Substitutions in an antibody Fv against acyl carrier protein

The target is acyl carrier protein from Erwiniaceae.

Target sequence: MVDDTQARVMALIEPWNGRSLLTFRKKTLTPEMSLNLDMKLDPEDAAECLQNVFDAFGMDSDEVAFSRYYPKNPGEAIPLTIGMLVESARARQWCYD

Starting Fv, numbered sequentially along each chain: VH: QVQLQESGPGLVKPSETLSLTCTVSGFSISDFSIHWVRQAPGKGLEWLGVILRDGDTPYNTPFTSRLTISVDTSKNQFSLKLSSVTAADTAVYYCARPTLQFLAHWGQGTLVTVSS VL: EIVLTQSPDFQSVTPKEKVTITCRASQSVVRNLHWYQQKPDQSPKLLIKHRSTLESGIPSRFSGSGSGTDFTLTINSLEAEDAATYYCQQTRGAPLTFGQGTKLEIK

Predicted starting complex, target first:
């Protein structure tokens, strides 16, 4: 099987992809979706999700400037997208901030 | 304000069909799903099923042959029918509206007793 | 089907004490675990959503923690009005399921 970084990252994020009670389905994850704004993960869940992805790729989650994505003023949040995780996983280092 | 109110017959004879309505207000009935949950006296909560915005009705497995959930948008009403009832179907029945991943708005519930 | 098992089934409690209720899932629900409070003759009331987030209007003495299969509801300083039955509920799998409930009564 060909190693596919995007598929591996998506599989690691899937546990946080909850079922909507409005549609009774889980969302189809895309690189454009954000953990904080689209999936609406609270800070603890996002940190755990990041840690799982970073551990799987030998990365240090402390490199993420977390307050940029979960600021005191929510209107200032920068989207933390799945695509950002995929690109960083390919590089084996956090590529943003 | 979001409100949900269940109503029904109170008493149903064994083998007959239990029929309930949930009358709603304070939200657009076409924008939300409605879940049904029941609670036997002294027991826990049991999810029965849901009617989705597109009309699909996922039911809990034990009820798939007996349960029908429907909607009448012109009356702002959801309905539940449970056929071939027994004493085990005696419960308080709730309708609930979700907010994404949890059931935030509940009706007050209506007791249905199945007895001869 | 994901089975949720709560512990204890029942607990007599004294006001001002710390109370801990657990919920164990038969398979991981990650964070899709919610807590409801139900007082006698009332409908359930959403208390905690997504493991640890308090619903608006819920006192800060309530907290939730855990992940995966093991979750805890804590009441840090019990008040008399907290006497109720507490249910955990998961929304990870279908069907939706509830724990069997934990009843708290005042001594």
């Amino acid at each position: 099987m060909v190693d596919d970084t995007q598929a591996r990252v998506m599989a690691l994020i899937e546990p946080w992809n909850g079922r909507s009670l409005l549609t009774f389905r889980k969302k189809t994850l895309t690189p454009e979706m954000s953990l904080n704004l689209d999936m609406k993960l609270d800070p603890e869940d996002a940190a755990e999700c990041l840690q799982n992805v970073f551990d799987a790729f030998g990365m240090d989650s402390d490199e993420v400037a977390f307050s940029r994505y979960y600021p005191k003023n929510p209107g200032e949040a920068i989207p933390l997208t799945i695509g950002m995780l995929v690109e960083s996983a390919r590089a084996r280092q956090w590529c943003y901030d | 304000q979001v409100q949900l109110q269940e109503s029904g017959p109170g008493l149903v004879k064994p083998s007959e069909t239990l029929s309930l309505t949930c009358t709603v207000s304070g939200f657009s009935i076409s924008d939300f799903s409605i879940h049904w949950v029941r609670q036997a006296p002294g027991k826990g909560l049991e999810w029965l099923g849901v009617i989705l915005r597109d009309g699909d009705t996922p039911y809990n497995t034990p009820f798939t042959s007996r349960l029908t959930i429907s909607v009448d948008t012109s009356k702002n009403q959801f309905s539940l029918k449970l056929s071939s009832v027994t004493a085990a179907d005696t419960a308080v029945y709730y309708c609930a509206r979700p907010t994404l991943q949890f059931l935030a708005h509940w009706g007050q519930g209506t007791l249905v007793t199945v007895s001869s | 089907e994901i089975v949720l098992t709560q512990s204890p089934d029942f607990q007599s409690v004294t006001p001002k004490e710390k109370v801990t209720i657990t919920c164990r899932a038969s398979q991981s629900v990650v964070r899709n675990l919610h807590w409801y409070q139900q007082k006698p003759d009332q409908s359930p009331k959403l208390l905690i959503k997504h493991r640890s987030t308090l619903e608006s209007g819920i006192p800060s003495r309530f907290s939730g923690s855990g992940s995966g299969t093991d979750f805890t509801l804590t009441i840090n300083s019990l008040e008399a009005e907290d006497a109720a039955t507490y249910y955990c509920q998961q929304t990870r799998g279908a069907p939706l399921t509830f724990g069997q409930g934990t009843k708290l009564e005042i001594k």

All structures and effects described here are predictions from a model, and none has been checked by experiment.

The first mutant is heavy-chain Pro98Leu/Leu100Ser, in CDR-H3. In the starting design, Pro98 rests against target Leu21 and Leu22, and Leu100 shares a backbone hydrogen bond with target Leu21. The mutant scores below the start, which remains the current lead. The model cannot place it reliably on the target, so its contacts are unknown. Losing the rigid proline may alter the loop that receives the two target leucines, although the substitutions cannot be judged separately.

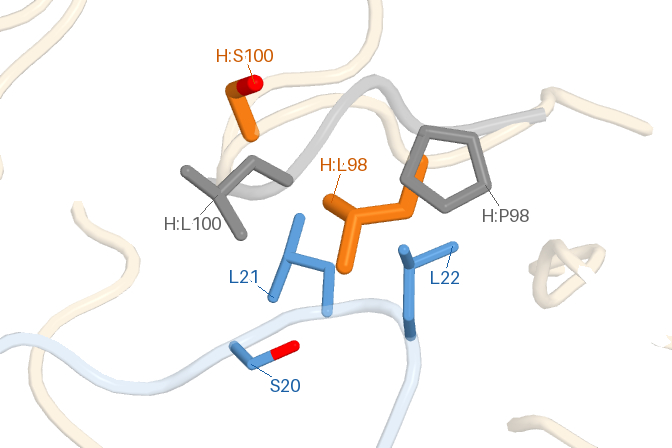
Heavy-chain Pro98Leu/Leu100Ser is laid onto the starting pose beside target Ser20, Leu21 and Leu22, with old side chains in gray, new ones in orange and target residues in blue. Dashes in these pictures mark polar contacts in a single prediction; the text counts only contacts that most of the models share.

Light-chain Arg92Tyr changes a CDR-L3 arginine that hydrogen bonds to the backbone of target Glu14, Pro15 and Asn17, lies against Pro15, and sits near the like charge of target Lys26. This mutant scores level with the current lead and is set aside. The tyrosine contacts target Pro15 and Lys26, while its backbone bonds to target Arg19 and Lys26. These contacts and the relief of repulsion may offset the lost bonds.

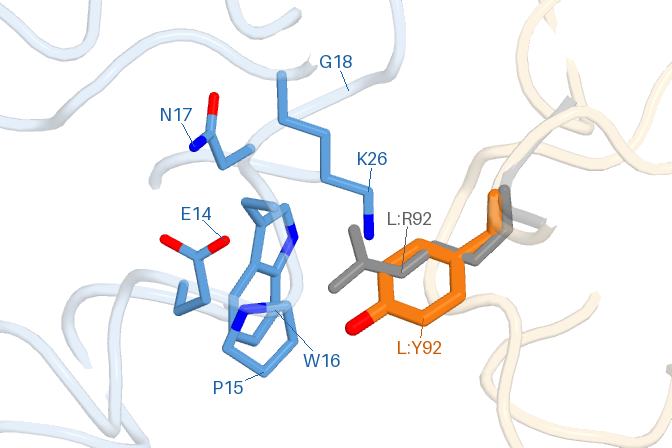
Light-chain Arg92Tyr is shown with target Glu14, Pro15, Asn17 and Lys26.

In the same loop, light-chain Ala94Val enlarges a side chain that touches target Phe24. The mutant is predicted to bind more tightly and becomes the current lead. Valine reaches target Arg19 as well as Phe24, and its extra methyl groups probably cover more nonpolar surface. The heavy chain also adjusts: its Arg53 gains a backbone bond to target Leu22 and its Leu100 meets target Ser20, while its His35 loses packing against target Leu21.

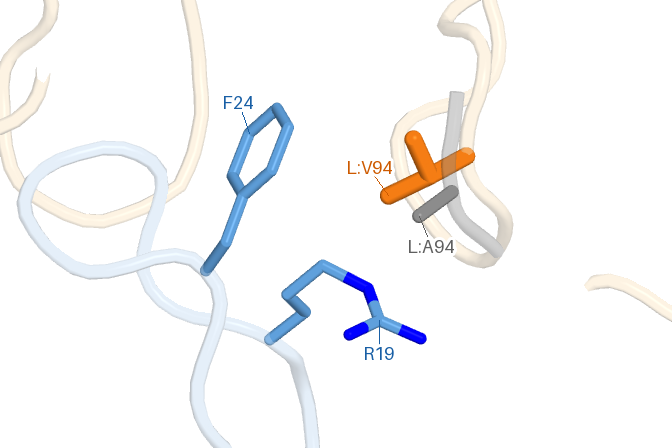
Light-chain Ala94Val appears beside target Arg19 and Phe24.

The next mutant combines heavy-chain Arg53Leu with light-chain Arg51Lys. Arg53, in CDR-H2, touches target Leu22 and bonds to its backbone; Arg51, in CDR-L2, forms salt bridges with Asp45 and Glu48 on a target helix. The pair scores above the current lead, and both substitutions are carried forward. Leu53 keeps the Leu22 contacts and adds target Thr23, while Lys51 bridges target Asp42 and Asp45. Light-chain Arg31 trades its Asp45 salt bridge for a bond to the backbone of target Met39. Leucine may suit the basic target loop better than another cation, and lysine still complements the acidic patch, but neither can be credited alone.

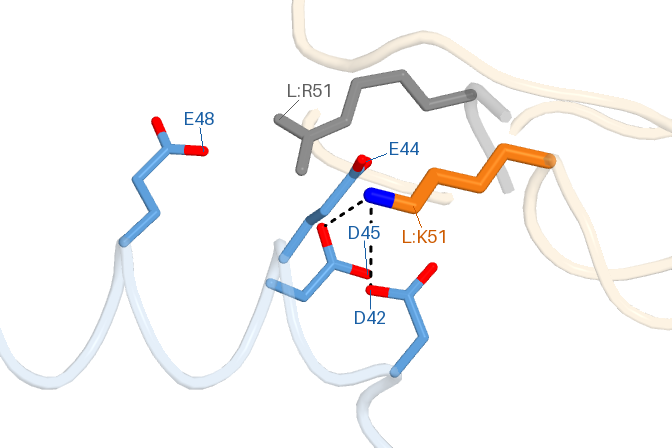
Light-chain Arg51Lys is drawn with target Asp42, Glu44, Asp45 and Glu48.

Heavy-chain Gln101Glu puts a negative charge on a CDR-H3 side chain that lies against target Gly18 and Arg19. Predicted binding is tighter, making this the current lead. Glutamate retains only the Gly18 contact, while light-chain Arg31 gains packing against target Trp16 and a bond to its backbone. The glutamate's own contacts do not explain the gain; longer-range attraction to the target loop's arginines and lysines is one possibility.

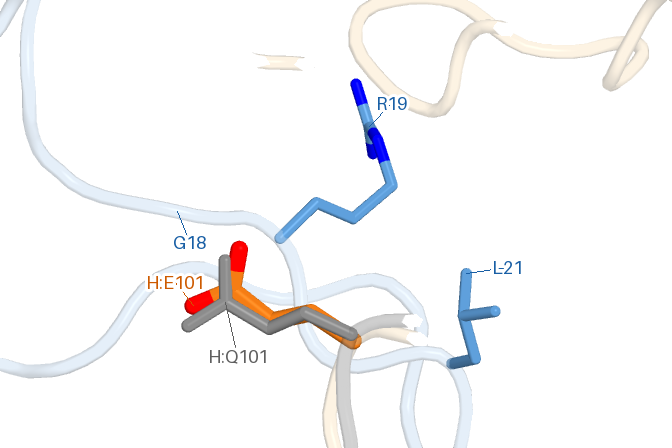
Heavy-chain Gln101Glu is shown near target Gly18, Arg19 and Leu21.

Light-chain Arg92Gly/Val94Ala shortens two CDR-L3 residues. Arg92 contacts target Pro15, bonds through its backbone to target Arg19 and remains near target Lys26, while Val94 touches target Arg19 and Phe24. Predicted binding is essentially unchanged, and the current lead stands. Gly92 keeps the bond to Arg19, which needs no side chain, and Ala94 touches only Phe24. Because valine is favored over alanine in the single mutant, a benefit from glycine may be cancelling the cost of the reversion.

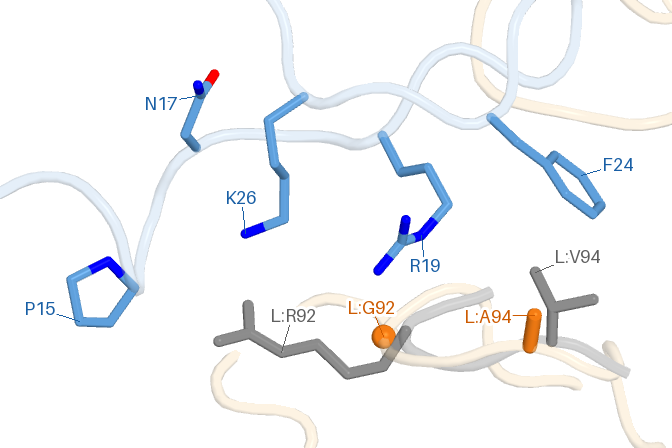
Light-chain Arg92Gly/Val94Ala appears with target Pro15, Arg19, Phe24 and Lys26.

Heavy-chain Leu103Ile is paired with light-chain Val94Thr. The CDR-H3 leucine lies against target Leu21, and the valine against target Arg19 and Phe24. The mutant scores about the same as the current lead, and neither substitution is kept. Ile103 only grazes Leu21, whereas Thr94 exchanges its packing for a hydrogen bond to Arg19. The polar bond may make up for the lost nonpolar contact.

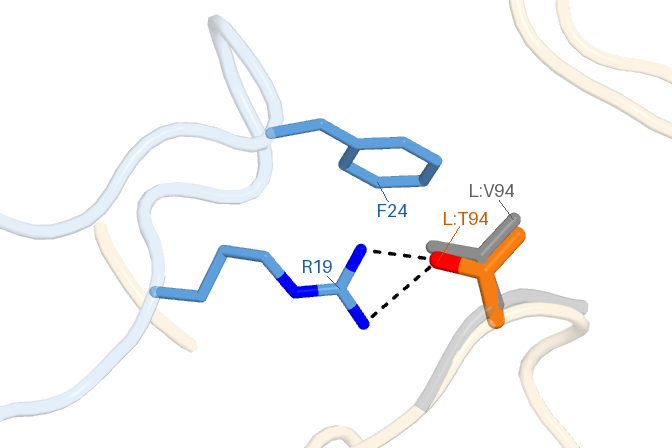
Light-chain Val94Thr is drawn beside target Arg19 and Phe24.

Heavy-chain Leu52Phe/Leu53Pro alters adjacent CDR-H2 residues. Leu52 contacts target Thr23 and Phe24; Leu53 contacts target Leu22 and Thr23 and shares a backbone bond with Leu22. This mutant scores far below the current lead. Phe52 spreads across target Leu22, Thr23 and Phe24, but Pro53 scarcely reaches Leu22 and the backbone bond is gone. Proline has no amide hydrogen to donate and restricts the backbone, which makes it a likely cause, though the bulk of phenylalanine may contribute.

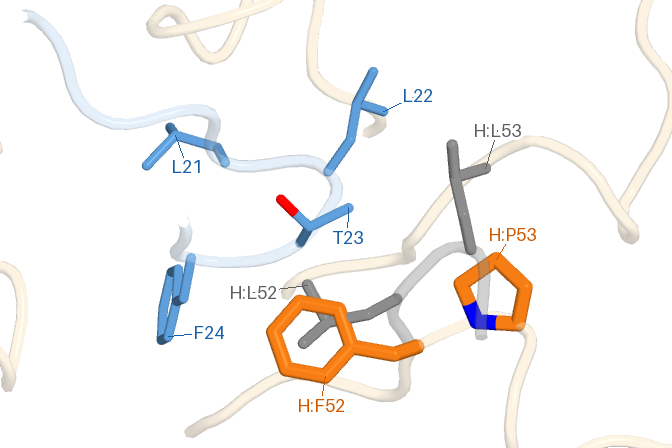
Heavy-chain Leu52Phe/Leu53Pro is shown with target Leu21 through Phe24.

Heavy-chain Ser33Met replaces a small CDR-H1 residue that hydrogen bonds to the backbone of target Leu21 and touches target Leu22. The mutant is predicted to bind far more weakly than the current lead. Methionine still touches Leu22 but loses the hydrogen bond, and heavy-chain Phe32 and Leu53 both lose their hold on Leu22. The longer side chain probably displaces the target loop from a site where a hydroxyl fits closely.

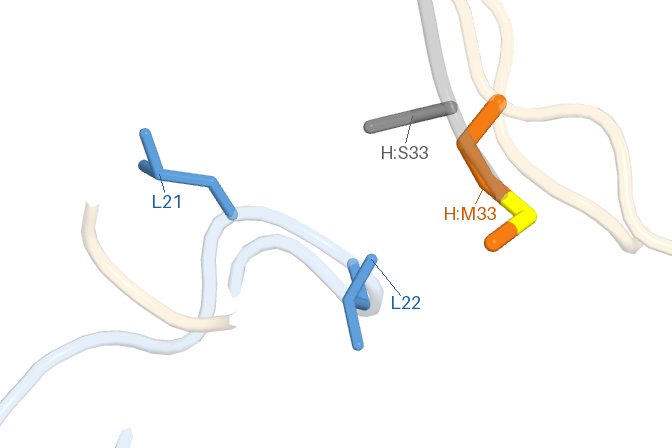
Heavy-chain Ser33Met appears next to target Leu21 and Leu22.

Another mutant joins heavy-chain Glu101Gly to light-chain Arg92Gln. Glu101 rests on target Gly18, and Arg92 engages target Pro15 and Arg19. It scores far below the current lead. Gly101 makes only glancing contact with target Arg19 and Leu21, and Gln92 retains just the backbone bond to Arg19. Light-chain Ser52 and Thr91 also lose their bonds to target Asp42 and Arg19, respectively. Since position 92 tolerates other replacements, removal of the glutamate is the likelier cause, though it is not isolated here.

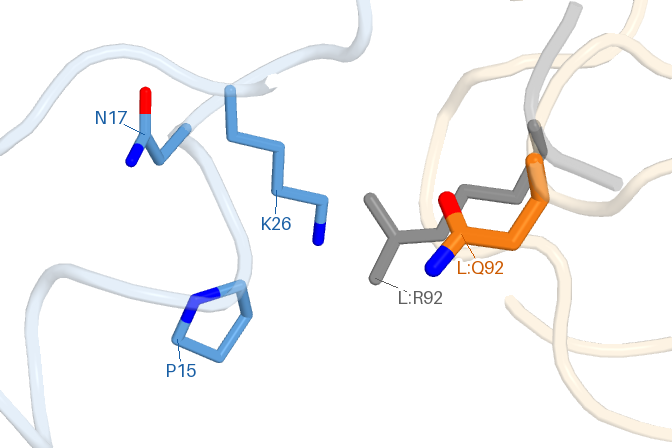
Light-chain Arg92Gln is drawn with target Pro15, Asn17 and Lys26.

Heavy-chain Leu100Asp changes a CDR-H3 residue that touches target Ser20 and pairs with the backbone of target Leu21. The mutant scores above the current lead and replaces it. Aspartate preserves the backbone bond and forms a salt bridge with target Lys27. That charge pair apparently outweighs the loss of packing on Ser20, and of that between heavy-chain Leu53 and target Thr23.

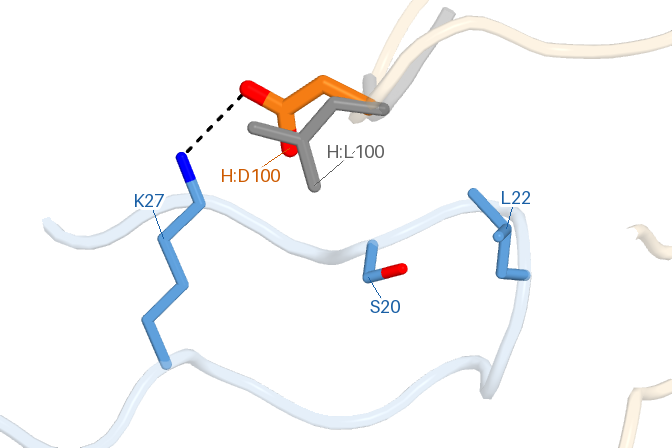
Heavy-chain Leu100Asp is shown with target Ser20, Leu22 and Lys27.

Heavy-chain Glu101Gln with light-chain Ser52Asp moves a negative charge from CDR-H3 to CDR-L2. In the current lead, Glu101 lies against target Gly18 and Arg19, and Ser52 hydrogen bonds to target Asp42. Predicted binding is much weaker. Gln101 keeps the same packing, but Asp52 loses the bond and faces the like charges of target Asp42 and Glu44. The salt bridge from heavy-chain Asp100 to target Lys27 also disappears. Both substitutions probably hurt, one withdrawing an acid from a basic region and the other adding one to an acidic region.

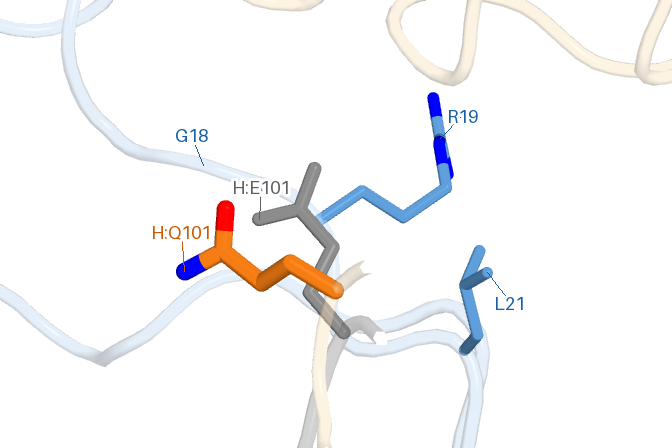
Heavy-chain Glu101Gln appears beside target Gly18, Arg19 and Leu21.

Heavy-chain Ser33Trp/Pro98Met enlarges two residues that both engage target Leu21 and Leu22, the serine partly through its hydrogen bond. The mutant scores far below the current lead, and no dependable bound arrangement emerges. Crowding around the two leucines is a reasonable inference, consistent with the earlier mutants carrying larger residues at either position.

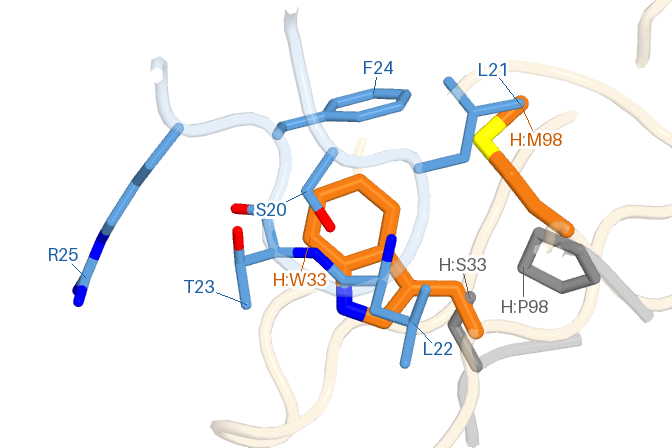
Heavy-chain Ser33Trp/Pro98Met is laid onto the current lead's pose beside target Ser20 through Arg25.

In heavy-chain Leu52Thr/Glu101Asn, the outgoing leucine contacts target Thr23 and Phe24, and the outgoing glutamate target Gly18 and Arg19. This mutant is predicted to bind more weakly, so the current lead is retained. Thr52 touches only Thr23, and Asn101 bonds to the backbone of Arg19. Light-chain Arg31 loses its contacts with target Trp16, and light-chain Thr91 its bond to Arg19. Either the reduced cover on Phe24 or the missing charge could be responsible.

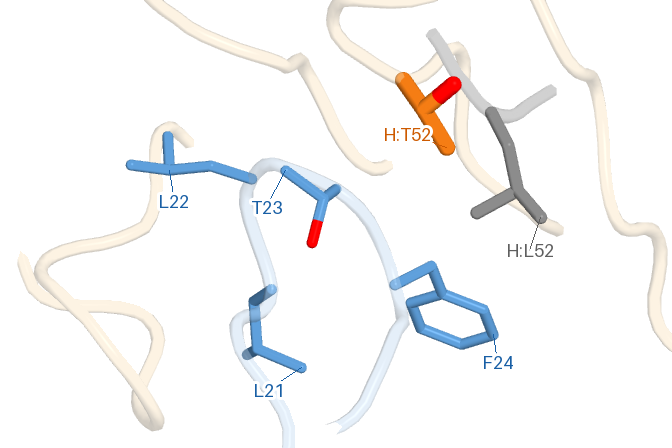
Heavy-chain Leu52Thr is drawn with target Leu21 through Phe24.

Heavy-chain Leu52Thr next appears with light-chain Arg92Gly. Leu52 again starts against target Thr23 and Phe24, while Arg92 engages target Pro15 and Arg19 close to target Lys26. The combination scores above the current lead and takes its place. Thr52 keeps the Thr23 contact and Gly92 the backbone bond to Arg19. Heavy-chain Glu101 now lies against target Lys27, and light-chain Asn32 bonds to the backbone of target Asn17. Removing the arginine may ease repulsion and let neighboring residues settle, although neither substitution is examined alone. The result also points to Glu101Asn as the likelier liability in the preceding mutant.

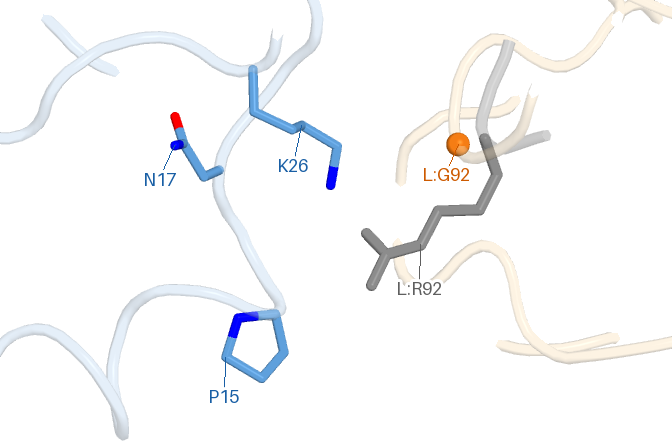
Light-chain Arg92Gly is shown near target Pro15, Asn17 and Lys26.

Heavy-chain Glu101Asn is then combined with light-chain Asn32Asp. Glu101 touches target Gly18, Arg19 and Lys27 and forms a salt bridge with the lysine; Asn32, in CDR-L1, bonds to the backbone of target Asn17. The mutant scores below the current lead. Asn101 hydrogen bonds to Lys27 and the Arg19 backbone, while Asp32 merely brushes target Asn17 and Gly18. Both changes may cost something, since asparagine cannot form a salt bridge and a charged aspartate side chain cannot donate a hydrogen bond.

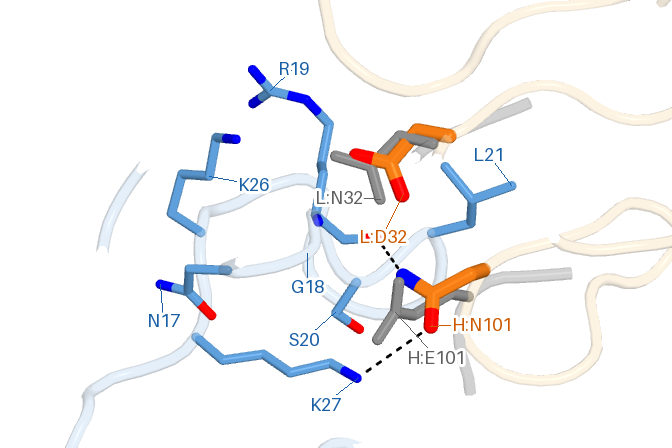
Heavy-chain Glu101Asn and light-chain Asn32Asp appear with target Asn17, Gly18, Arg19 and Lys27.

The best design of the series carries heavy-chain Leu52Thr/Arg53Leu/Leu100Asp/Gln101Glu and light-chain Arg51Lys/Arg92Gly/Ala94Val. It scores far above the start, and its interface is modelled with confidence.

Final Fv sequence: VH: QVQLQESGPGLVKPSETLSLTCTVSGFSISDFSIHWVRQAPGKGLEWLGVITLDGDTPYNTPFTSRLTISVDTSKNQFSLKLSSVTAADTAVYYCARPTDEFLAHWGQGTLVTVSS VL: EIVLTQSPDFQSVTPKEKVTITCRASQSVVRNLHWYQQKPDQSPKLLIKHKSTLESGIPSRFSGSGSGTDFTLTINSLEAEDAATYYCQQTGGVPLTFGQGTKLEIK

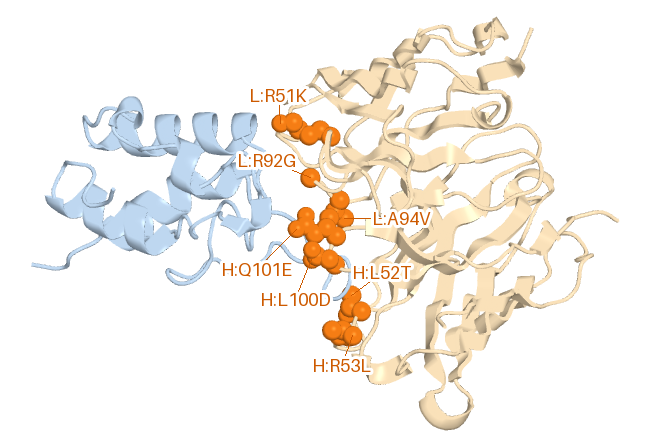
The whole final complex is shown with the target in pale blue, the Fv in pale orange and side chains that differ from the start as orange spheres.

The predictions favor a binder that fits closely around target Leu21, Leu22 and Phe24 and hydrogen bonds to the backbone of their loop. Heavy-chain Ser33 and His35 supply such bonds, as do the backbones of heavy-chain residues 53 and 100. Heavy-chain Phe32, Trp47, Val50, Pro58, Pro98 and Leu103 provide the nonpolar lining, with light-chain Leu96 and Val94. Valine is preferred to alanine at that last position, and threonine appears tolerated.

Around this core, the predictions favor complementary charge: acids at heavy-chain 100 and 101 near target Lys27, and a cation at light-chain 51 with a neutral hydrogen-bonding residue at light-chain 52 facing target Asp42 and Asp45. Light-chain 92 needs no side chain, and heavy-chain 52 accepts threonine. Judging partly from paired substitutions, the changes to avoid are bulky residues at heavy-chain 33 or 98, proline at heavy-chain 53, loss of the acid at heavy-chain 101, and aspartate at light-chain 32 or 52.